Scientist: The target is a RecA/RadA recombinase from Alphaproteobacteria. Its site combines strands rich in small hydrophobic residues with loops and a neighbouring polar patch. The binder is a nanobody, numbered sequentially along its chain.

Target: MAKNFIQPGDTITVPAPADVVSGAVVLVGKLFGVANFDAKSGEDVEISTKGVFTLPKTSAQAWTVGAAVYWDATNSEVTTTSTSNTLIGHAVAAAANPSATGTVRLSI

Starting nanobody: EVQLVESGGGLVQPGGSLTLSCAASGFTFSISRMAWYRQAPGKKRELVAGIVSSGRTDYMDSVKGRFTISRDNAKNSVYLQMNSLRAEDTAVYYCATILRYDSPDGIVVVRLDLWGQGTLVTVSS

Co-folded model of the target and the binder:
């Protein structure tokens, strides 16, 4: 174990930027996670940085299993469009065009 | 608290038009995604149209060219203009949102299926 090791990082604790409910997307800078529990603004909340989650997606966009997916911070949705968006993982199920949500395995 | 109130539904003949309205309150409307869903008796609720904060719109295939979603951020309202109505458009129409909160410390996107009470659209002769 490296002498500078702190924790595994699968979940991390941050002060909630606003009131959150379990399953909410939480972004602190480029740090992307999904809230594990409800918390009030300013309280500590654990966010998952790994796992498979249902997230809002670009509605008029079909997904295939294994597609790289990115977070569009402007429109608050997951998209297969990489330009100006942050890679958050891969699709683990197909999604229709149109559809409201997609299933994402969070990575990197 | 967060409220979505739909209006404008009614009885129309095939080929007719209606404008649905949704008044929103209790959240920052301008940065939130808005959508219209519909549910016919015995069927699943389905996405009809969506509009994101940047103004991009999306539609289900069967309504493209007939329905137009729009938003007015000054009035905290979203609209669905429905033209060339068909019998299969008969349903209860629901306004829906996915909430977003911005702060200096970060962004939260709350995944809530927030719906209004719905407004009935009946298309029949």
């Amino acid at each position: 174990m490296a002498k500078n090791f702190i924790q595994p990082g699968d979940t991390i604790t941050v002060p909630a930027p606003a009131d959150v409910v379990s399953g909410a997307v939480v972004l602190v800078g480029k740090l992307f996670g999904v809230a594990n529990f409800d918390a009030k603004s300013g309280e500590d909340v654990e966010i998952s940085t790994k796992g498979v989650f249902t997230l809002p997606k670009t509605s008029a966009q079909a997904w295939t299993v294994g597609a790289a997916v990115y977070w569009d911070a402007t429109n608050s949705e997951v998209t297969t469009t990489s330009t100006s968006n942050t890679l958050i993982g891969h699709a683990v199920a197909a999604a229709a065009n149109p559809s409201a949500t997609g299933t994402v395995r969070l990575s990197i | 608290e967060v409220q979505l109130v739909e209006s404008g539904g009614g009885l129309v003949q095939p080929g007719g038009s209606l404008t649905l309205s949704c008044a929103a309150s209790g959240f920052t409307f301008s940065i939130s995604r808005m959508a219209w869903y519909r549910q016919a008796p015995g069927k699943k609720r389905e996405l009809v149209a969506g509009i994101v904060s940047s103004g991009r719109t999306d539609y289900m295939d069967s309504v493209k060219g007939r329905f137009t979603i729009s938003r007015d951020n000054a009035k905290n309202s979203v609209y669905l203009q429905m033209n060339s109505l068909r019998a299969e458009d008969t349903a209860v129409y629901y306004c829906a949102t996915i909430l977003r909160y911005d702060s200096p410390d970060g962004i939260v996107v709350v995944r809530l299926d927030l719906w209004g009470q719905g407004t009935l659209v009946t298309v029949s002769s």

Colleague: Every structure and outcome here is computed, and none of these nanobodies has been made or measured. Each step is compared with the parent, the best design so far.

Scientist: The first mutation is R33V in CDR1. Arg33 forms a salt bridge with target Glu77, hydrogen-bonds to the Lys57 backbone and rests against Ser76. What happens?

Colleague: Predicted affinity is higher, and this becomes the parent. Val33 only grazes target Asn75, while binder Val110 gains contact with target Ala24. Binder Arg56 also pairs with Glu77, so a second arginine may have crowded that patch.

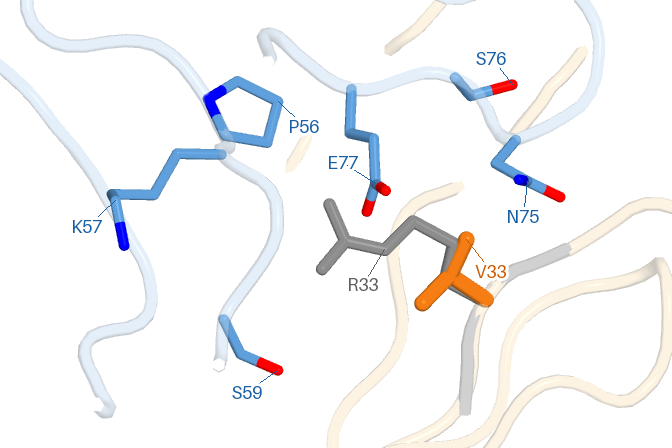
R33V beside target Lys57, Asn75, Ser76 and Glu77, with the old side chain gray, the new one orange and target residues blue. The close-ups each come from a single predicted structure, whose polar contacts are dashed; the description keeps to bonds found in a majority of the models.

Scientist: In CDR3, Val108 lies against target Pro17, Ala18 and Val20. What about V108T?

Colleague: It ranks worse, so the parent stays. The pose shifts, and Thr108 meets target Leu27 through packing and a backbone hydrogen bond. Losses elsewhere, including binder Ser54's bond to target Asn75, may outweigh the gains.

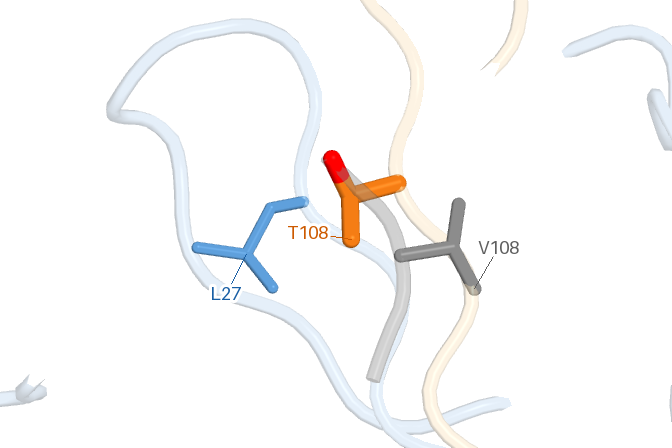
V108T near target Leu27, with the old binder overlaid on the new pose.

Scientist: And D113R? Asp113 in CDR3 has no steady partner on the target.

Colleague: Predicted binding is much weaker. Arg113 merely brushes target Pro56, Ala100 and Thr101, while binder Ser53 and Ser103 lose hydrogen bonds to the target backbone. The charge reversal may disturb how the loop sits.

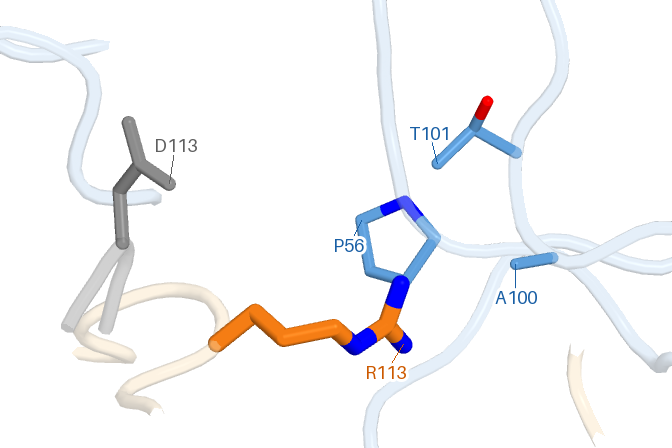
D113R near target Pro56, Ala100 and Thr101, with the old binder overlaid on the new pose.

Scientist: Arg100 in CDR3 hydrogen-bonds to target Ser76 and the Ala73 backbone. How does R100L fare?

Colleague: It ranks far worse, and no reliable binding pose emerges. Leucine's side chain cannot donate hydrogen bonds, which probably matters at this polar patch.

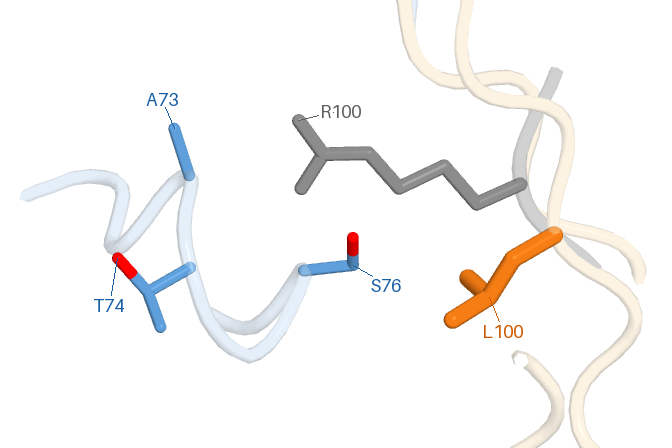
R100L with target Ala73, Thr74 and Ser76.

Scientist: Back at Val33, with its light touch on target Asn75, what does V33H do?

Colleague: It is predicted to be very harmful, leaving the nanobody's placement uncertain. Valine outranks both histidine and arginine, suggesting that this position suits something small and nonpolar.

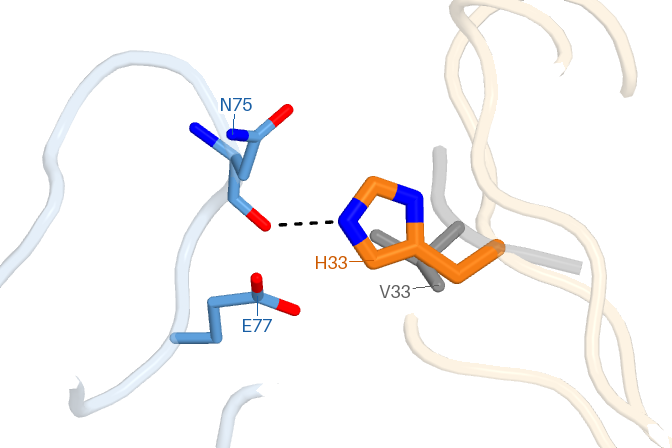
V33H with target Asn75 and Glu77.

Scientist: R56L changes the CDR2 arginine that forms a salt bridge with target Glu77. What follows?

Colleague: Predicted affinity is far lower, with no dependable pose. Leucine may leave the glutamate's negative charge without a partner.

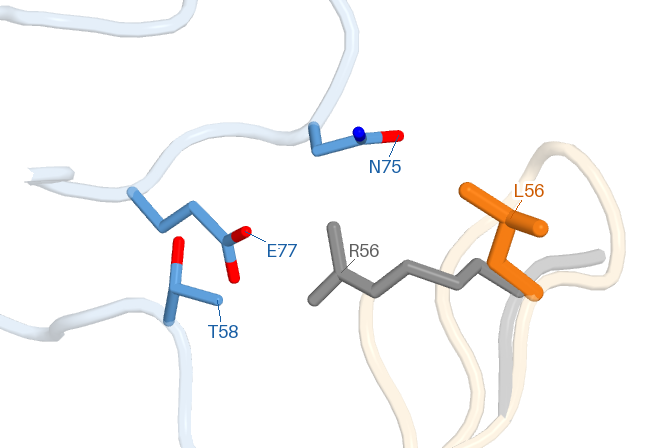
R56L overlaid on the parent's pose, near target Thr58, Asn75 and Glu77.

Scientist: And R56K, putting lysine opposite that glutamate?

Colleague: Predicted binding is greatly reduced, and the pose is again uncertain. Positive charge alone seems insufficient. Arginine's reach and its flat guanidinium group, which can donate several hydrogen bonds, may both count.

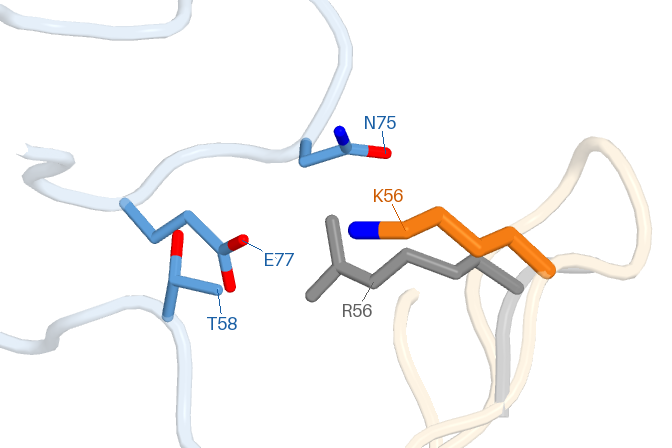
R56K with target Thr58, Asn75 and Glu77.

Scientist: Val109 in CDR3 pairs its backbone with target Val25 and nestles against Trp71 and Ser76. What about V109I?

Colleague: Predicted binding is essentially unchanged, so the parent keeps valine. Ile109 retains those contacts and adds packing against Val25, but binder Val110 loses touch with target Ala24. The gain and loss may cancel.

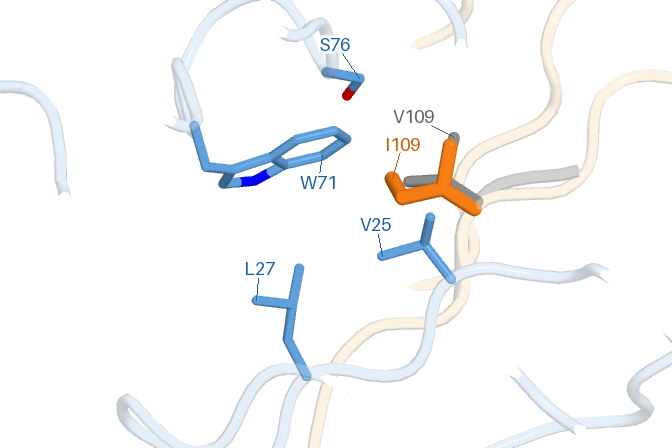
V109I with target Val25, Leu27, Trp71 and Ser76.

Scientist: How does V109T, at the same valine beside target Trp71, compare?

Colleague: This step ranks far worse and yields no trustworthy pose. Threonine has nearly valine's shape but swaps a methyl for a hydroxyl, which is probably costly to bury in hydrophobic surroundings.

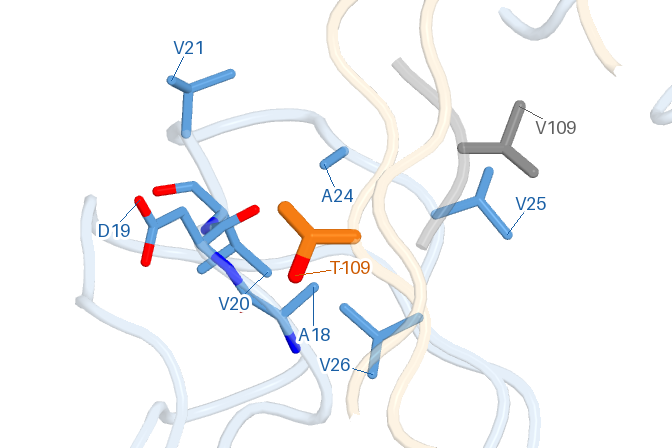
V109T overlaid on the parent's pose, near target Val20, Ala24, Val25 and Val26.

Scientist: Ser53 in CDR2 hydrogen-bonds to the backbone of target Thr74. What does S53P do?

Colleague: Predicted binding is stronger, so it joins R33V in the parent. Pro53 gives up that bond and sits against target Asn75, while binder Ser54 gains a backbone hydrogen bond to the same asparagine. Proline may hold the loop in a suitable shape.

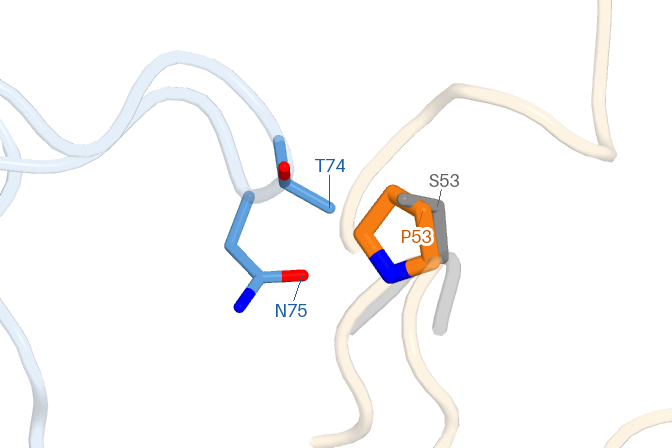
S53P with target Thr74 and Asn75.

Scientist: Then P53V replaces that proline resting on target Asn75. With what result?

Colleague: Predicted affinity is lower, and proline stays. Val53 makes a backbone hydrogen bond to Asn75 in place of the packing. Like serine, it lacks the ring that may steady this turn.

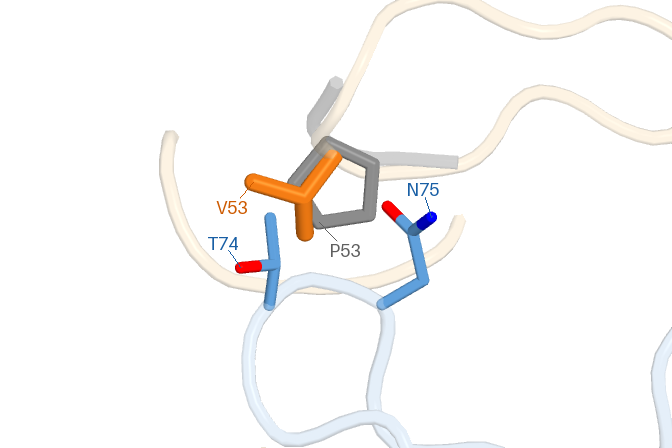
P53V with target Thr74 and Asn75.

Scientist: Returning to Arg56 and its salt bridge with target Glu77, what about R56M?

Colleague: It is predicted to be very harmful, with no convincing pose. Methionine is long and flexible but neutral, so length alone apparently cannot substitute.

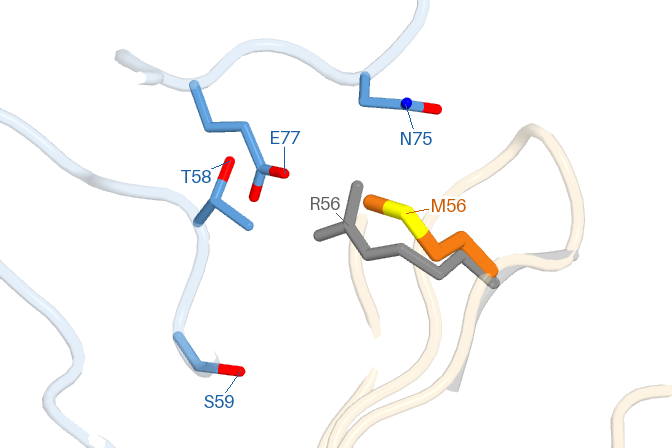
R56M with target Thr58, Ser59, Asn75 and Glu77.

Scientist: What if R56H changes Glu77's partner to histidine?

Colleague: Predicted binding is much weaker, and the placement is unresolved. Histidine is shorter and mostly uncharged at neutral pH, so it probably cannot maintain the bridge.

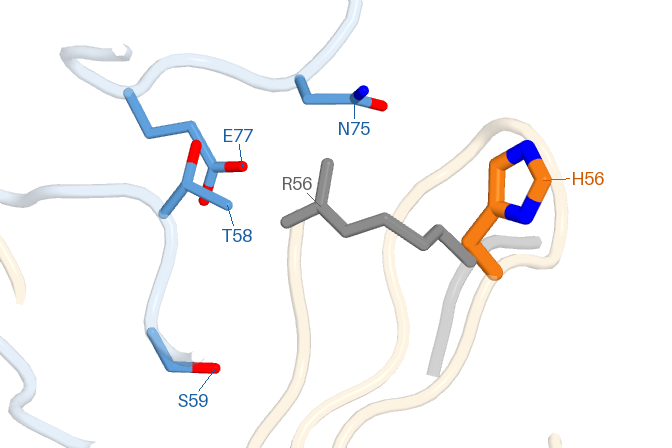
R56H with target Thr58, Ser59, Asn75 and Glu77.

Scientist: And R56S, at the same salt bridge?

Colleague: It also ranks far worse, without a reliable pose. Serine is polar but neutral, and likely too short to reach the glutamate. The parent keeps Arg56.

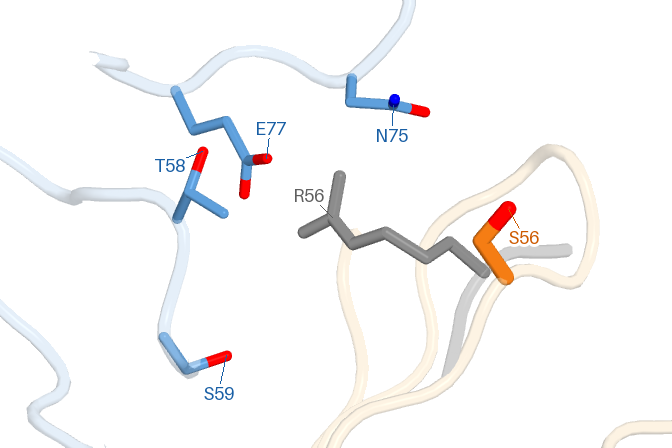
R56S overlaid on the parent's pose, near target Thr58, Ser59, Asn75 and Glu77.

Scientist: Gly106 in CDR3 just skims target Pro17 and Leu27. How does G106Y fare?

Colleague: Predicted affinity is far lower. Yet Tyr106 lies against target Val14, Pro17 and Val28 and hydrogen-bonds to the Pro15 backbone, so the contacts don't explain the result. Perhaps the loop needs a backbone shape that glycine adopts more easily.

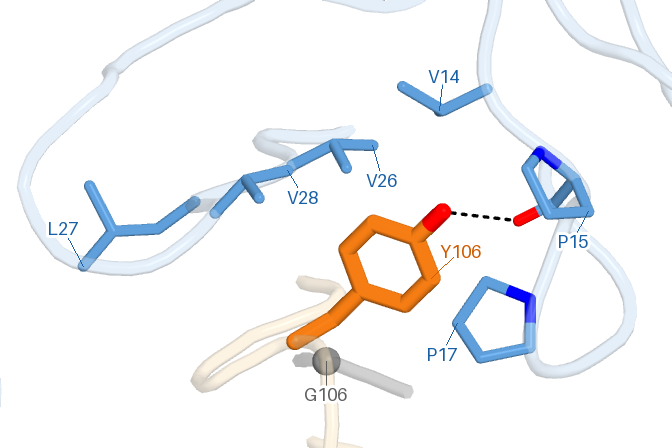
G106Y with target Val14, Pro15, Pro17 and Val28.

Scientist: What about V108I, at the valine touching target Pro17, Ala18 and Val20?

Colleague: Predicted binding is improved, and the mutation is kept. Ile108 packs against target Leu27 and pairs with its backbone, while binder Ile107 gains contact with target Val28. Threonine also reaches Leu27 but ranks worse, so isoleucine's larger hydrophobic surface may make the difference.

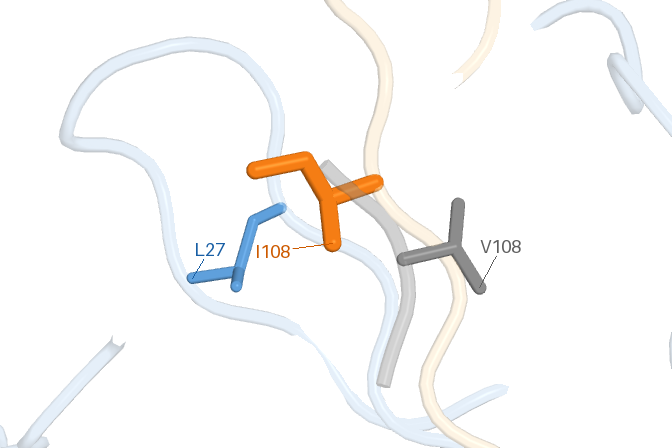
V108I near target Leu27, with the old binder overlaid on the new pose.

Scientist: Which design is best overall?

Colleague: R33V+S53P+V108I, which ranks far better than the start and has a confidently predicted interface.

Final nanobody: EVQLVESGGGLVQPGGSLTLSCAASGFTFSISVMAWYRQAPGKKRELVAGIVPSGRTDYMDSVKGRFTISRDNAKNSVYLQMNSLRAEDTAVYYCATILRYDSPDGIIVVRLDLWGQGTLVTVSS

Its CDR3 pairing is displaced by one residue from the start. Binder Ile108 and Val110 now bond to the backbones of target Leu27 and Val25, taking over from Ile107 and Val109. Binder Val109 instead rests against target Pro17 and Val20.

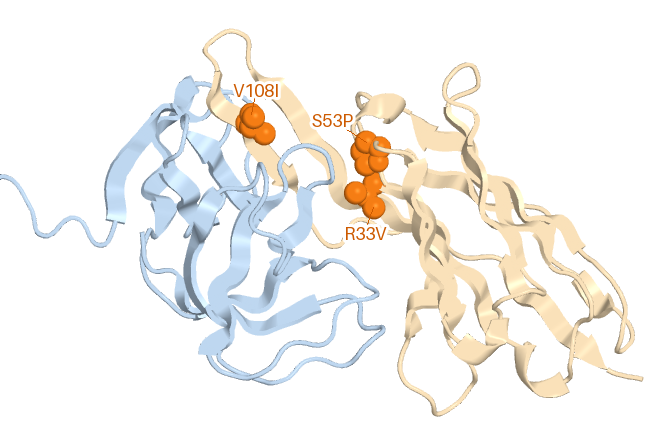
The final complex, with the target pale blue, the binder pale orange and the side chains changed by R33V+S53P+V108I as orange spheres.

Scientist: So what does this target want from a binder?

Colleague: The predictions favor a hydrophobic CDR3 stretch paired with the target strand at Val25 and Leu27. Isoleucine suits binder position 108, and 109 suits valine or, at least before the pairing shifts, isoleucine. At the polar patch, they favor binder Arg56 opposite target Glu77, Arg100 bonding to the target's Ala73 backbone, and Pro53 against target Asn75, with a small nonpolar residue at binder position 33.

They disfavor replacing either arginine, even with lysine at 56, and putting threonine at 108 or 109. Bulky polar residues at 33, tyrosine in place of Gly106 and arginine in place of Asp113 are also predicted to weaken binding.